Nanobody variants against a Rhabditomorpha globin domain-containing protein

The starting design is a nanobody (VHH) that sits against a helical, largely acidic face of a globin domain-containing protein from Rhabditomorpha. Every structure and outcome here is computed, and none rests on a binding measurement.

Target sequence: MSDDENEENFTQKVIDETCRLSEKQRDIIRRTFANMEKDGVKNGLKIFVRLFSEYPRYKLIWPQFRAIPDSSLMNAIELRRHASVYLKGLGKIIESMRNEEELGKQLARIAQAHIKWNVQRNHVIHMIEPVLEVVKETNGYQLDEETRVAWSVLYQVIANLIEVFRNRALHDH

Starting nanobody: QLQLVESGGGLVQAGGSMRLSCAASRNIRTYIMGWHRQAPGKQRELVAKIGNSRANYADSVKGRFTISRDNTKNTVYLQMNSLKVEDTAVYYCAANLLLGDRDYWGQGTQVTVSS

Residues are numbered sequentially along each chain, without an antibody scheme. In the binder's CDR1 loop, Arg26 and Tyr31 engage target Glu8, while Thr30 rests against target Thr11, Gln12 and Ile15. In CDR3, Leu97, Leu98 and Leu99 cover a patch that includes target Thr11, Val14, Ile15, Lys105 and Ala108. Binder Arg102 forms salt bridges with target Asp4 and Glu7, and binder Tyr104 hydrogen-bonds to the same Asp4.

G51F, in CDR2, is predicted to be advantageous. The glycine only grazes target Glu101, whereas phenylalanine lies against target Ile15, Glu100 and Glu101, probably filling vacant space. Binder Lys49 also gains a salt bridge to Glu101, and binder Asn52 a hydrogen bond to Glu100. This mutant becomes the working design, the basis for further substitutions and comparisons.

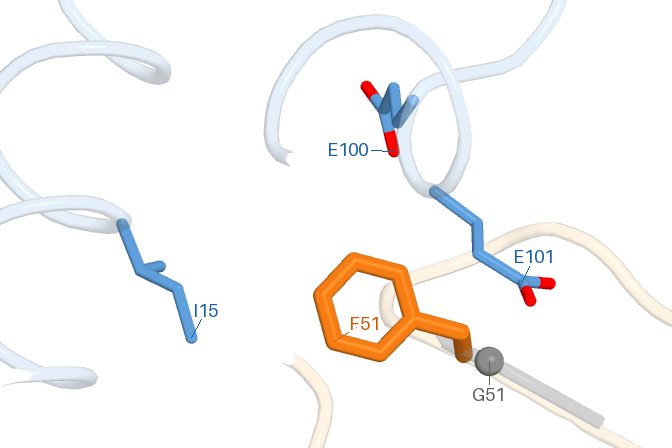
G51F with target Ile15, Glu100 and Glu101, showing the old side chain in gray, the new one in orange and target residues in blue. Throughout, dashed lines are the polar contacts of just the one model drawn; the text goes by what most predictions agree on, which may be fewer bonds.

R102K is predicted to be tolerated, with no clear change. Lysine keeps the salt bridge to target Asp4 but gives up target Glu7, which suggests that the Glu7 pairing is dispensable. The working design retains arginine.

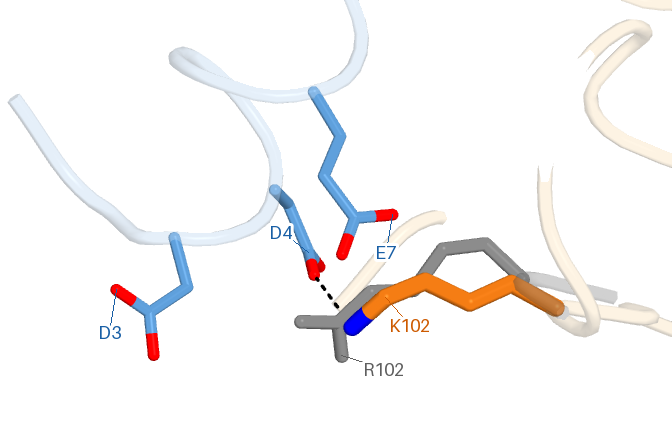
R102K beside target Asp3, Asp4 and Glu7.

I32L+L97I+L99W+Y104Q is a large predicted loss. In the working design, binder Ile32 touches target Glu101, the leucines gather around target Thr11, and Tyr104 bonds to target Asp4. The mutant cannot be placed reliably on the target. Tryptophan may be too bulky for the space by target Val14 and Ala108, but its effect is not isolated.

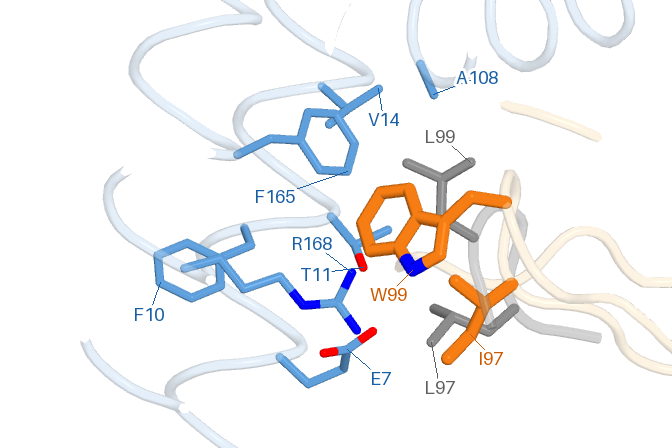
L99W and L97I among target Glu7, Thr11, Val14 and Ala108.

R29P+F51M+N52H+R102G comes out far behind in the prediction. It removes the binder arginines that pair with target Asp16, Asp4 and Glu7, and alters the CDR2 residues facing target Glu100. No dependable binding geometry emerges, so the loss of complementary charge is only a plausible explanation.

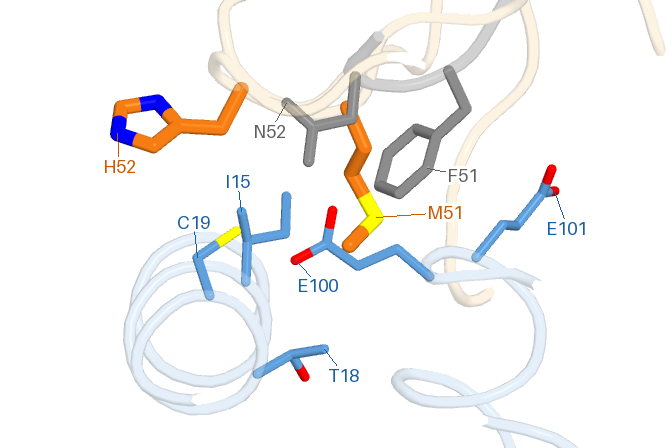
F51M and N52H near target Ile15, Glu100 and Glu101.

F51Q+N52R+R102H+Y104N is predicted to be severely damaging. A polar amide replaces the ring lying on target Ile15, while the binder residues holding target Asp4 both become shorter. Disturbing both ends of the interface at once may be why the nanobody's position becomes uncertain.

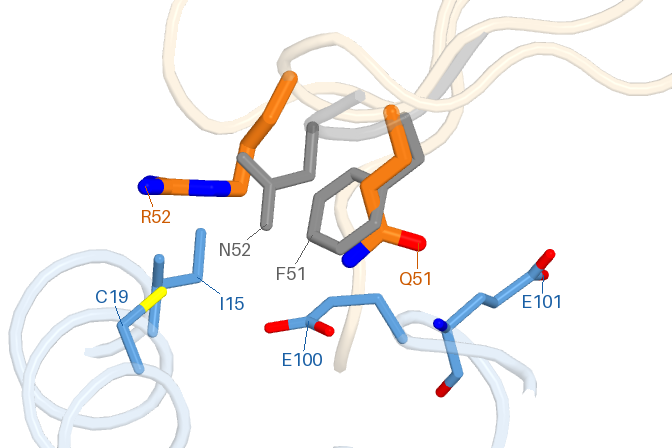
F51Q and N52R with target Ile15, Cys19, Glu100 and Glu101.

R102Y is a predicted loss. Tyrosine makes no lasting contact where arginine paired with target Asp4 and Glu7, and binder Arg26 stops nestling against target Glu8. Since lysine is tolerated here, positive charge appears to be what this acidic spot rewards.

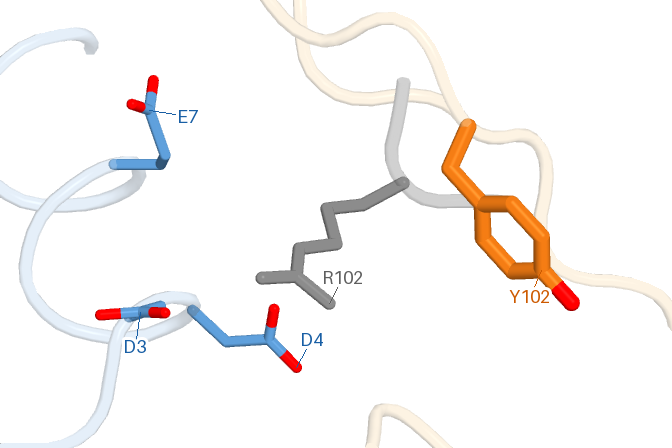
R102Y alongside target Asp3, Asp4 and Glu7.

With T30L+Y31N+K49R+L97M, the prediction puts the mutant well behind the working design. Binder Thr30, Tyr31 and Leu97 normally fit along the target helix bearing Glu8 and Thr11, and Lys49 pairs with target Glu101. The new side chains may fit these surfaces poorly, but the modelled complex is too uncertain to show which is responsible.

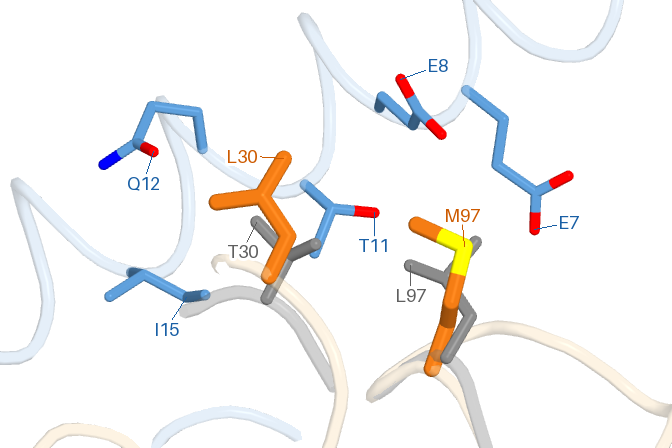
T30L and L97M by target Glu7, Glu8, Thr11, Gln12 and Ile15.

L98R+L99T brings a heavy predicted loss. Binder Leu98 had rested on target Ile15, Glu101 and Lys105. Leu99 had covered target Thr11, Val14, Lys105 and Ala108, with its backbone hydrogen-bonded to Thr11. The mutant has no trustworthy placement, but a charged group and a smaller polar one probably suit this patch less well than nonpolar side chains do.

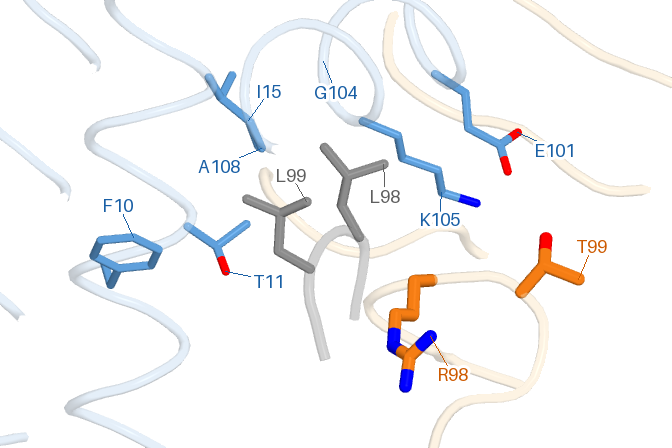
L98R and L99T overlaid on the working design's pose, with target Thr11, Ile15, Glu101, Lys105 and Ala108.

Y31K+I32N is predicted to be strongly damaging. It takes away the ring that contacts and hydrogen-bonds to target Glu8, along with the nonpolar side chain against target Glu101. The new contacts cannot be read with confidence, though the result suggests that adding positive charge near an acid does not make up for lost fit.

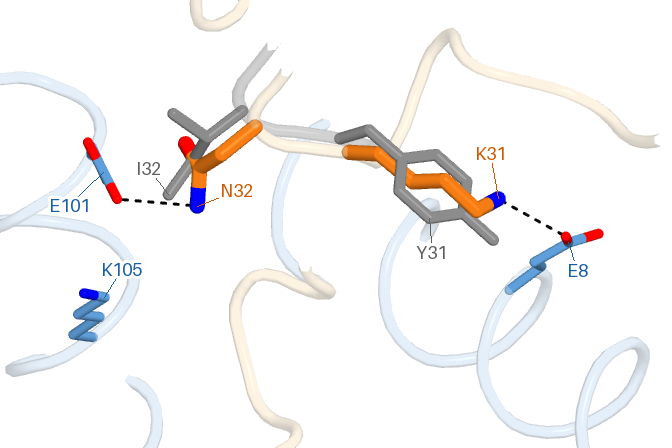
I32N and Y31K with target Glu8, Glu101 and Lys105.

L97Y alone falls far behind in the prediction. The leucine fits against target Glu7, Glu8 and Thr11, and with tyrosine the nanobody finds no convincing seat. The likely reason is that this site lacks room for a longer, rigid ring.

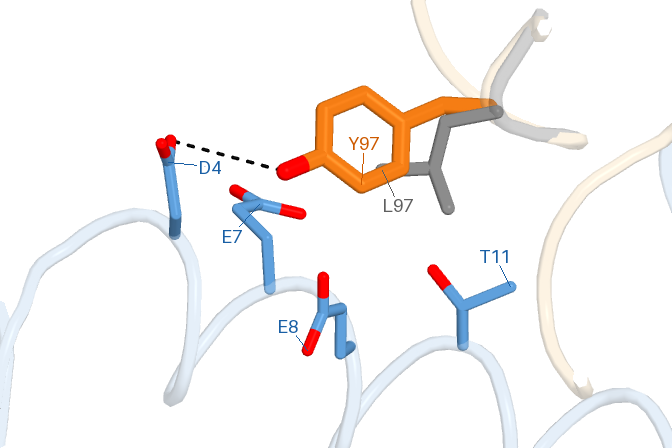
L97Y beside target Asp4, Glu7, Glu8 and Thr11.

I32L is predicted to be damaging. Either side chain touches target Glu101, so the local contacts do not explain the difference. Binder Arg26 loses its packing against target Glu8, hinting that the altered branching shifts CDR1.

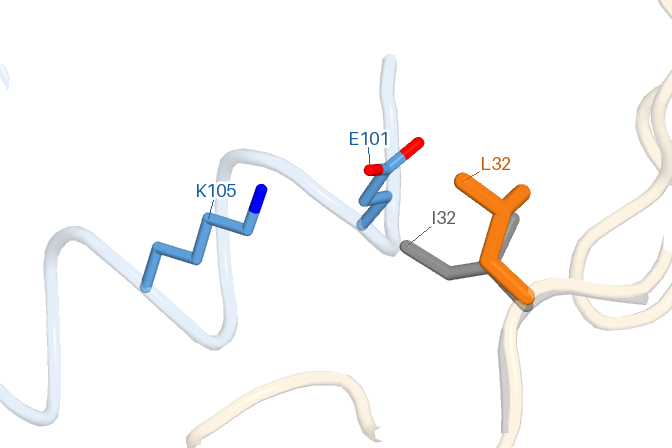
I32L next to target Glu101 and Lys105.

For I32Y+L97N+L99Y+Y104R, the predicted loss is large. Aromatic rings replace the aliphatic side chains facing target Glu101 and Val14, binder position 97 turns polar, and the tyrosine bonded to target Asp4 is gone. Crowding and lost nonpolar contact could both contribute, though there is no reliable structure to check.

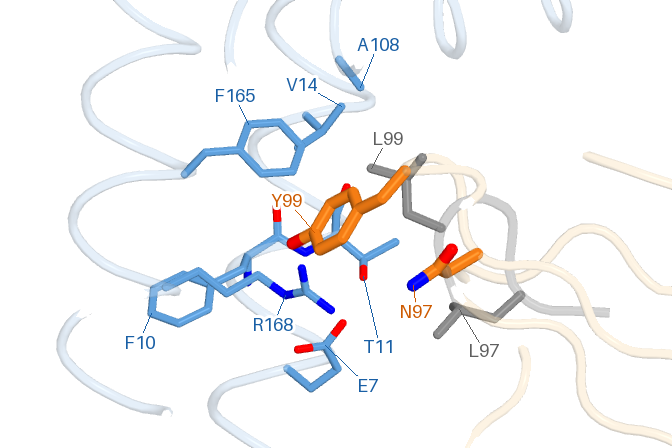
L99Y and L97N among target Glu7, Phe10, Thr11, Val14 and Ala108.

T30N+R102K comes out behind in the prediction. Binder Asn30 keeps target Gln12 and hydrogen-bonds to the backbone of target Glu8, but leaves Thr11 and Ile15. Binder Lys102 now has no stable partner, Arg29 lets go of target Gln12 and Asp16, and Arg26 loses its packing against Glu8. Binder Leu98 gains target Gly104, while binder Arg54 comes near the like charge of the target's own Arg26. Because R102K alone is tolerated, T30N or the combination is the likelier cause.

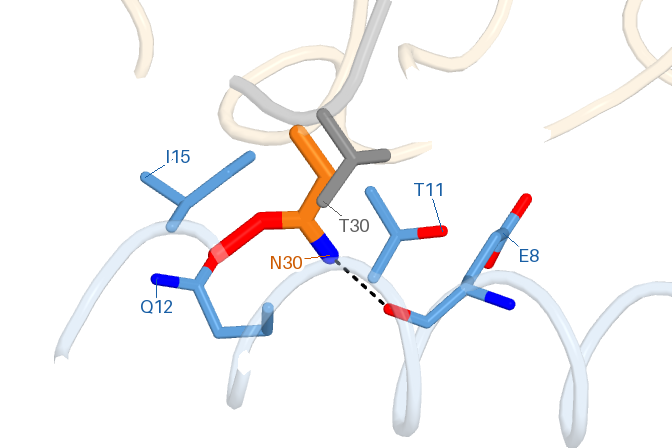
T30N with target Glu8, Thr11, Gln12 and Ile15.

T30N+F51N+R54Y+L98H is predicted to be highly damaging. Binder Thr30, Phe51 and Leu98 all border target Ile15, and binder Arg54 hydrogen-bonds to the backbone of target Arg98. Surrounding an isoleucine with more polar groups is probably unfavorable, although the mutant's arrangement on the target is unresolved.

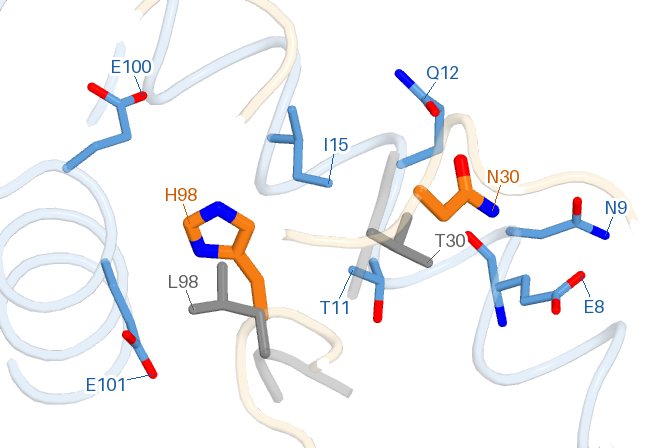
L98H and T30N near target Thr11, Gln12, Ile15 and Glu101.

T30P+D103E is a predicted gain. Proline keeps only target Thr11 among the threonine's partners, and binder position 103 makes no persistent target contact before or after. Binder Leu99 picks up target Phe10, while Arg26 loses its packing against target Glu8. The contacts do not clearly explain the gain; proline may stiffen CDR1 in a useful shape, but neither substitution is tested alone. Both join G51F in the working design.

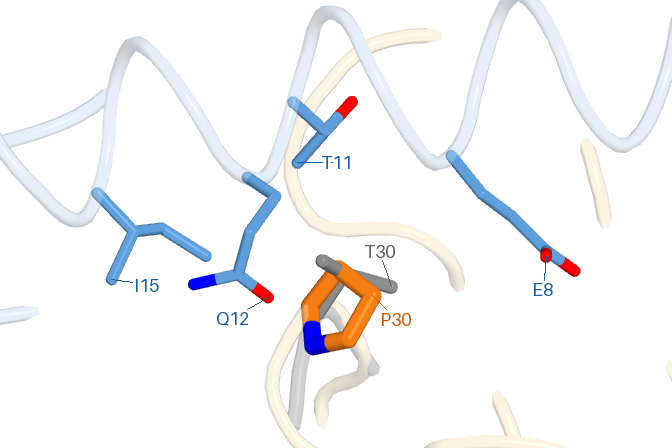
T30P beside target Glu8, Thr11, Gln12 and Ile15.

N27R+Y31H+N52L+L99I comes out ahead in the prediction. Where binder Asn27 hydrogen-bonded to target Gln12, arginine lies along that residue and bonds to target Asn9. Binder His31 and Leu52 stay against target Glu8 and Glu100 respectively, without the earlier hydrogen bonds. Binder Ile99 retains target Thr11, Val14 and Ala108 but releases Phe10 and Lys105. Extra positive charge with the nonpolar center preserved may help, though the credit belongs to the set. All four are carried forward.

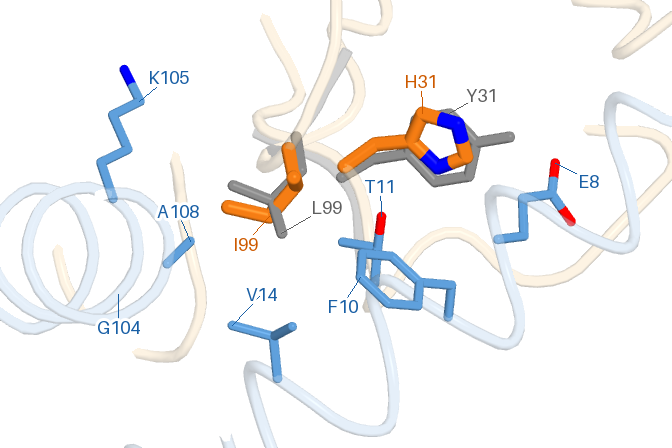
L99I and Y31H with target Glu8, Thr11, Val14 and Ala108.

P30L+K49S+F51M+L98S gives a large predicted loss against this updated working design. The serines remove the salt bridge to target Glu101 and the leucine spanning target Ile15, Glu101 and Lys105, and the binder's Pro30 and Phe51 rings go too. Thinner coverage around Ile15 and Glu101 may be why no well-defined complex is predicted.

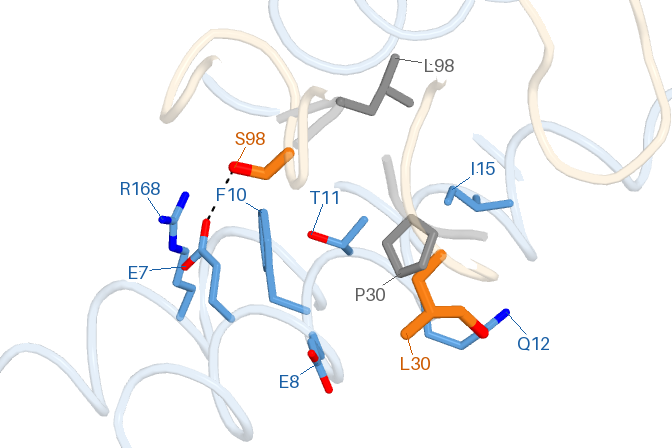
L98S and P30L near target Glu8, Thr11, Gln12 and Ile15.

The best design overall carries N27R+T30P+Y31H+G51F+N52L+L99I+D103E. It comes out far ahead of the start in the prediction, and its interface is modelled with confidence.

Final nanobody: QLQLVESGGGLVQAGGSMRLSCAASRRIRPHIMGWHRQAPGKQRELVAKIFLSRANYADSVKGRFTISRDNTKNTVYLQMNSLKVEDTAVYYCAANLLIGDREYWGQGTQVTVSS

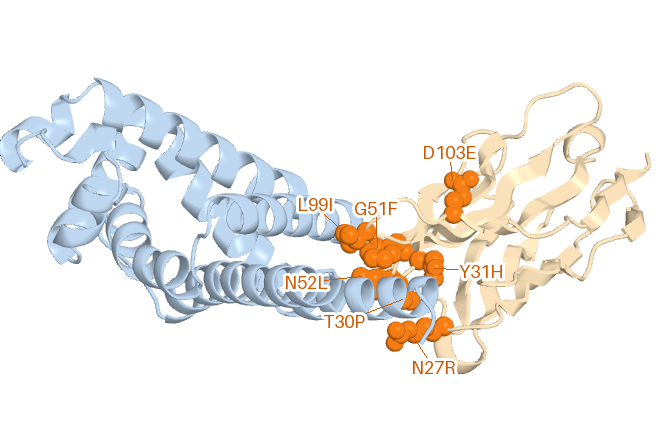
The whole final complex, with the target in pale blue, the binder in pale orange and side chains that differ from the start as orange spheres.

Against this target, the predictions favor a nonpolar center with a positively charged rim. The center uses binder Leu97, Leu98 and leucine or isoleucine at 99 over target Thr11, Val14, Ile15 and Ala108, extended toward target Glu101 by Phe51 and Ile32. At the rim, binder Arg26, Arg29, Lys49 and Arg102 pair with target Glu8, Asp16, Glu101 and Asp4 respectively, and lysine is tolerated at 102 as a lone change. Binder Arg27, Arg54 and Tyr104 add hydrogen bonds. Arg27, Pro30, His31, Leu52, Ile99 and Glu103 are supported only as parts of combinations.

The clearest things to avoid in the binder are tyrosine at 97 or 102, leucine at 32 and a bare glycine at 51. Mutants that put polar or bulky residues at 98 or 99 also fare very poorly in the predictions, although those substitutions always come with others.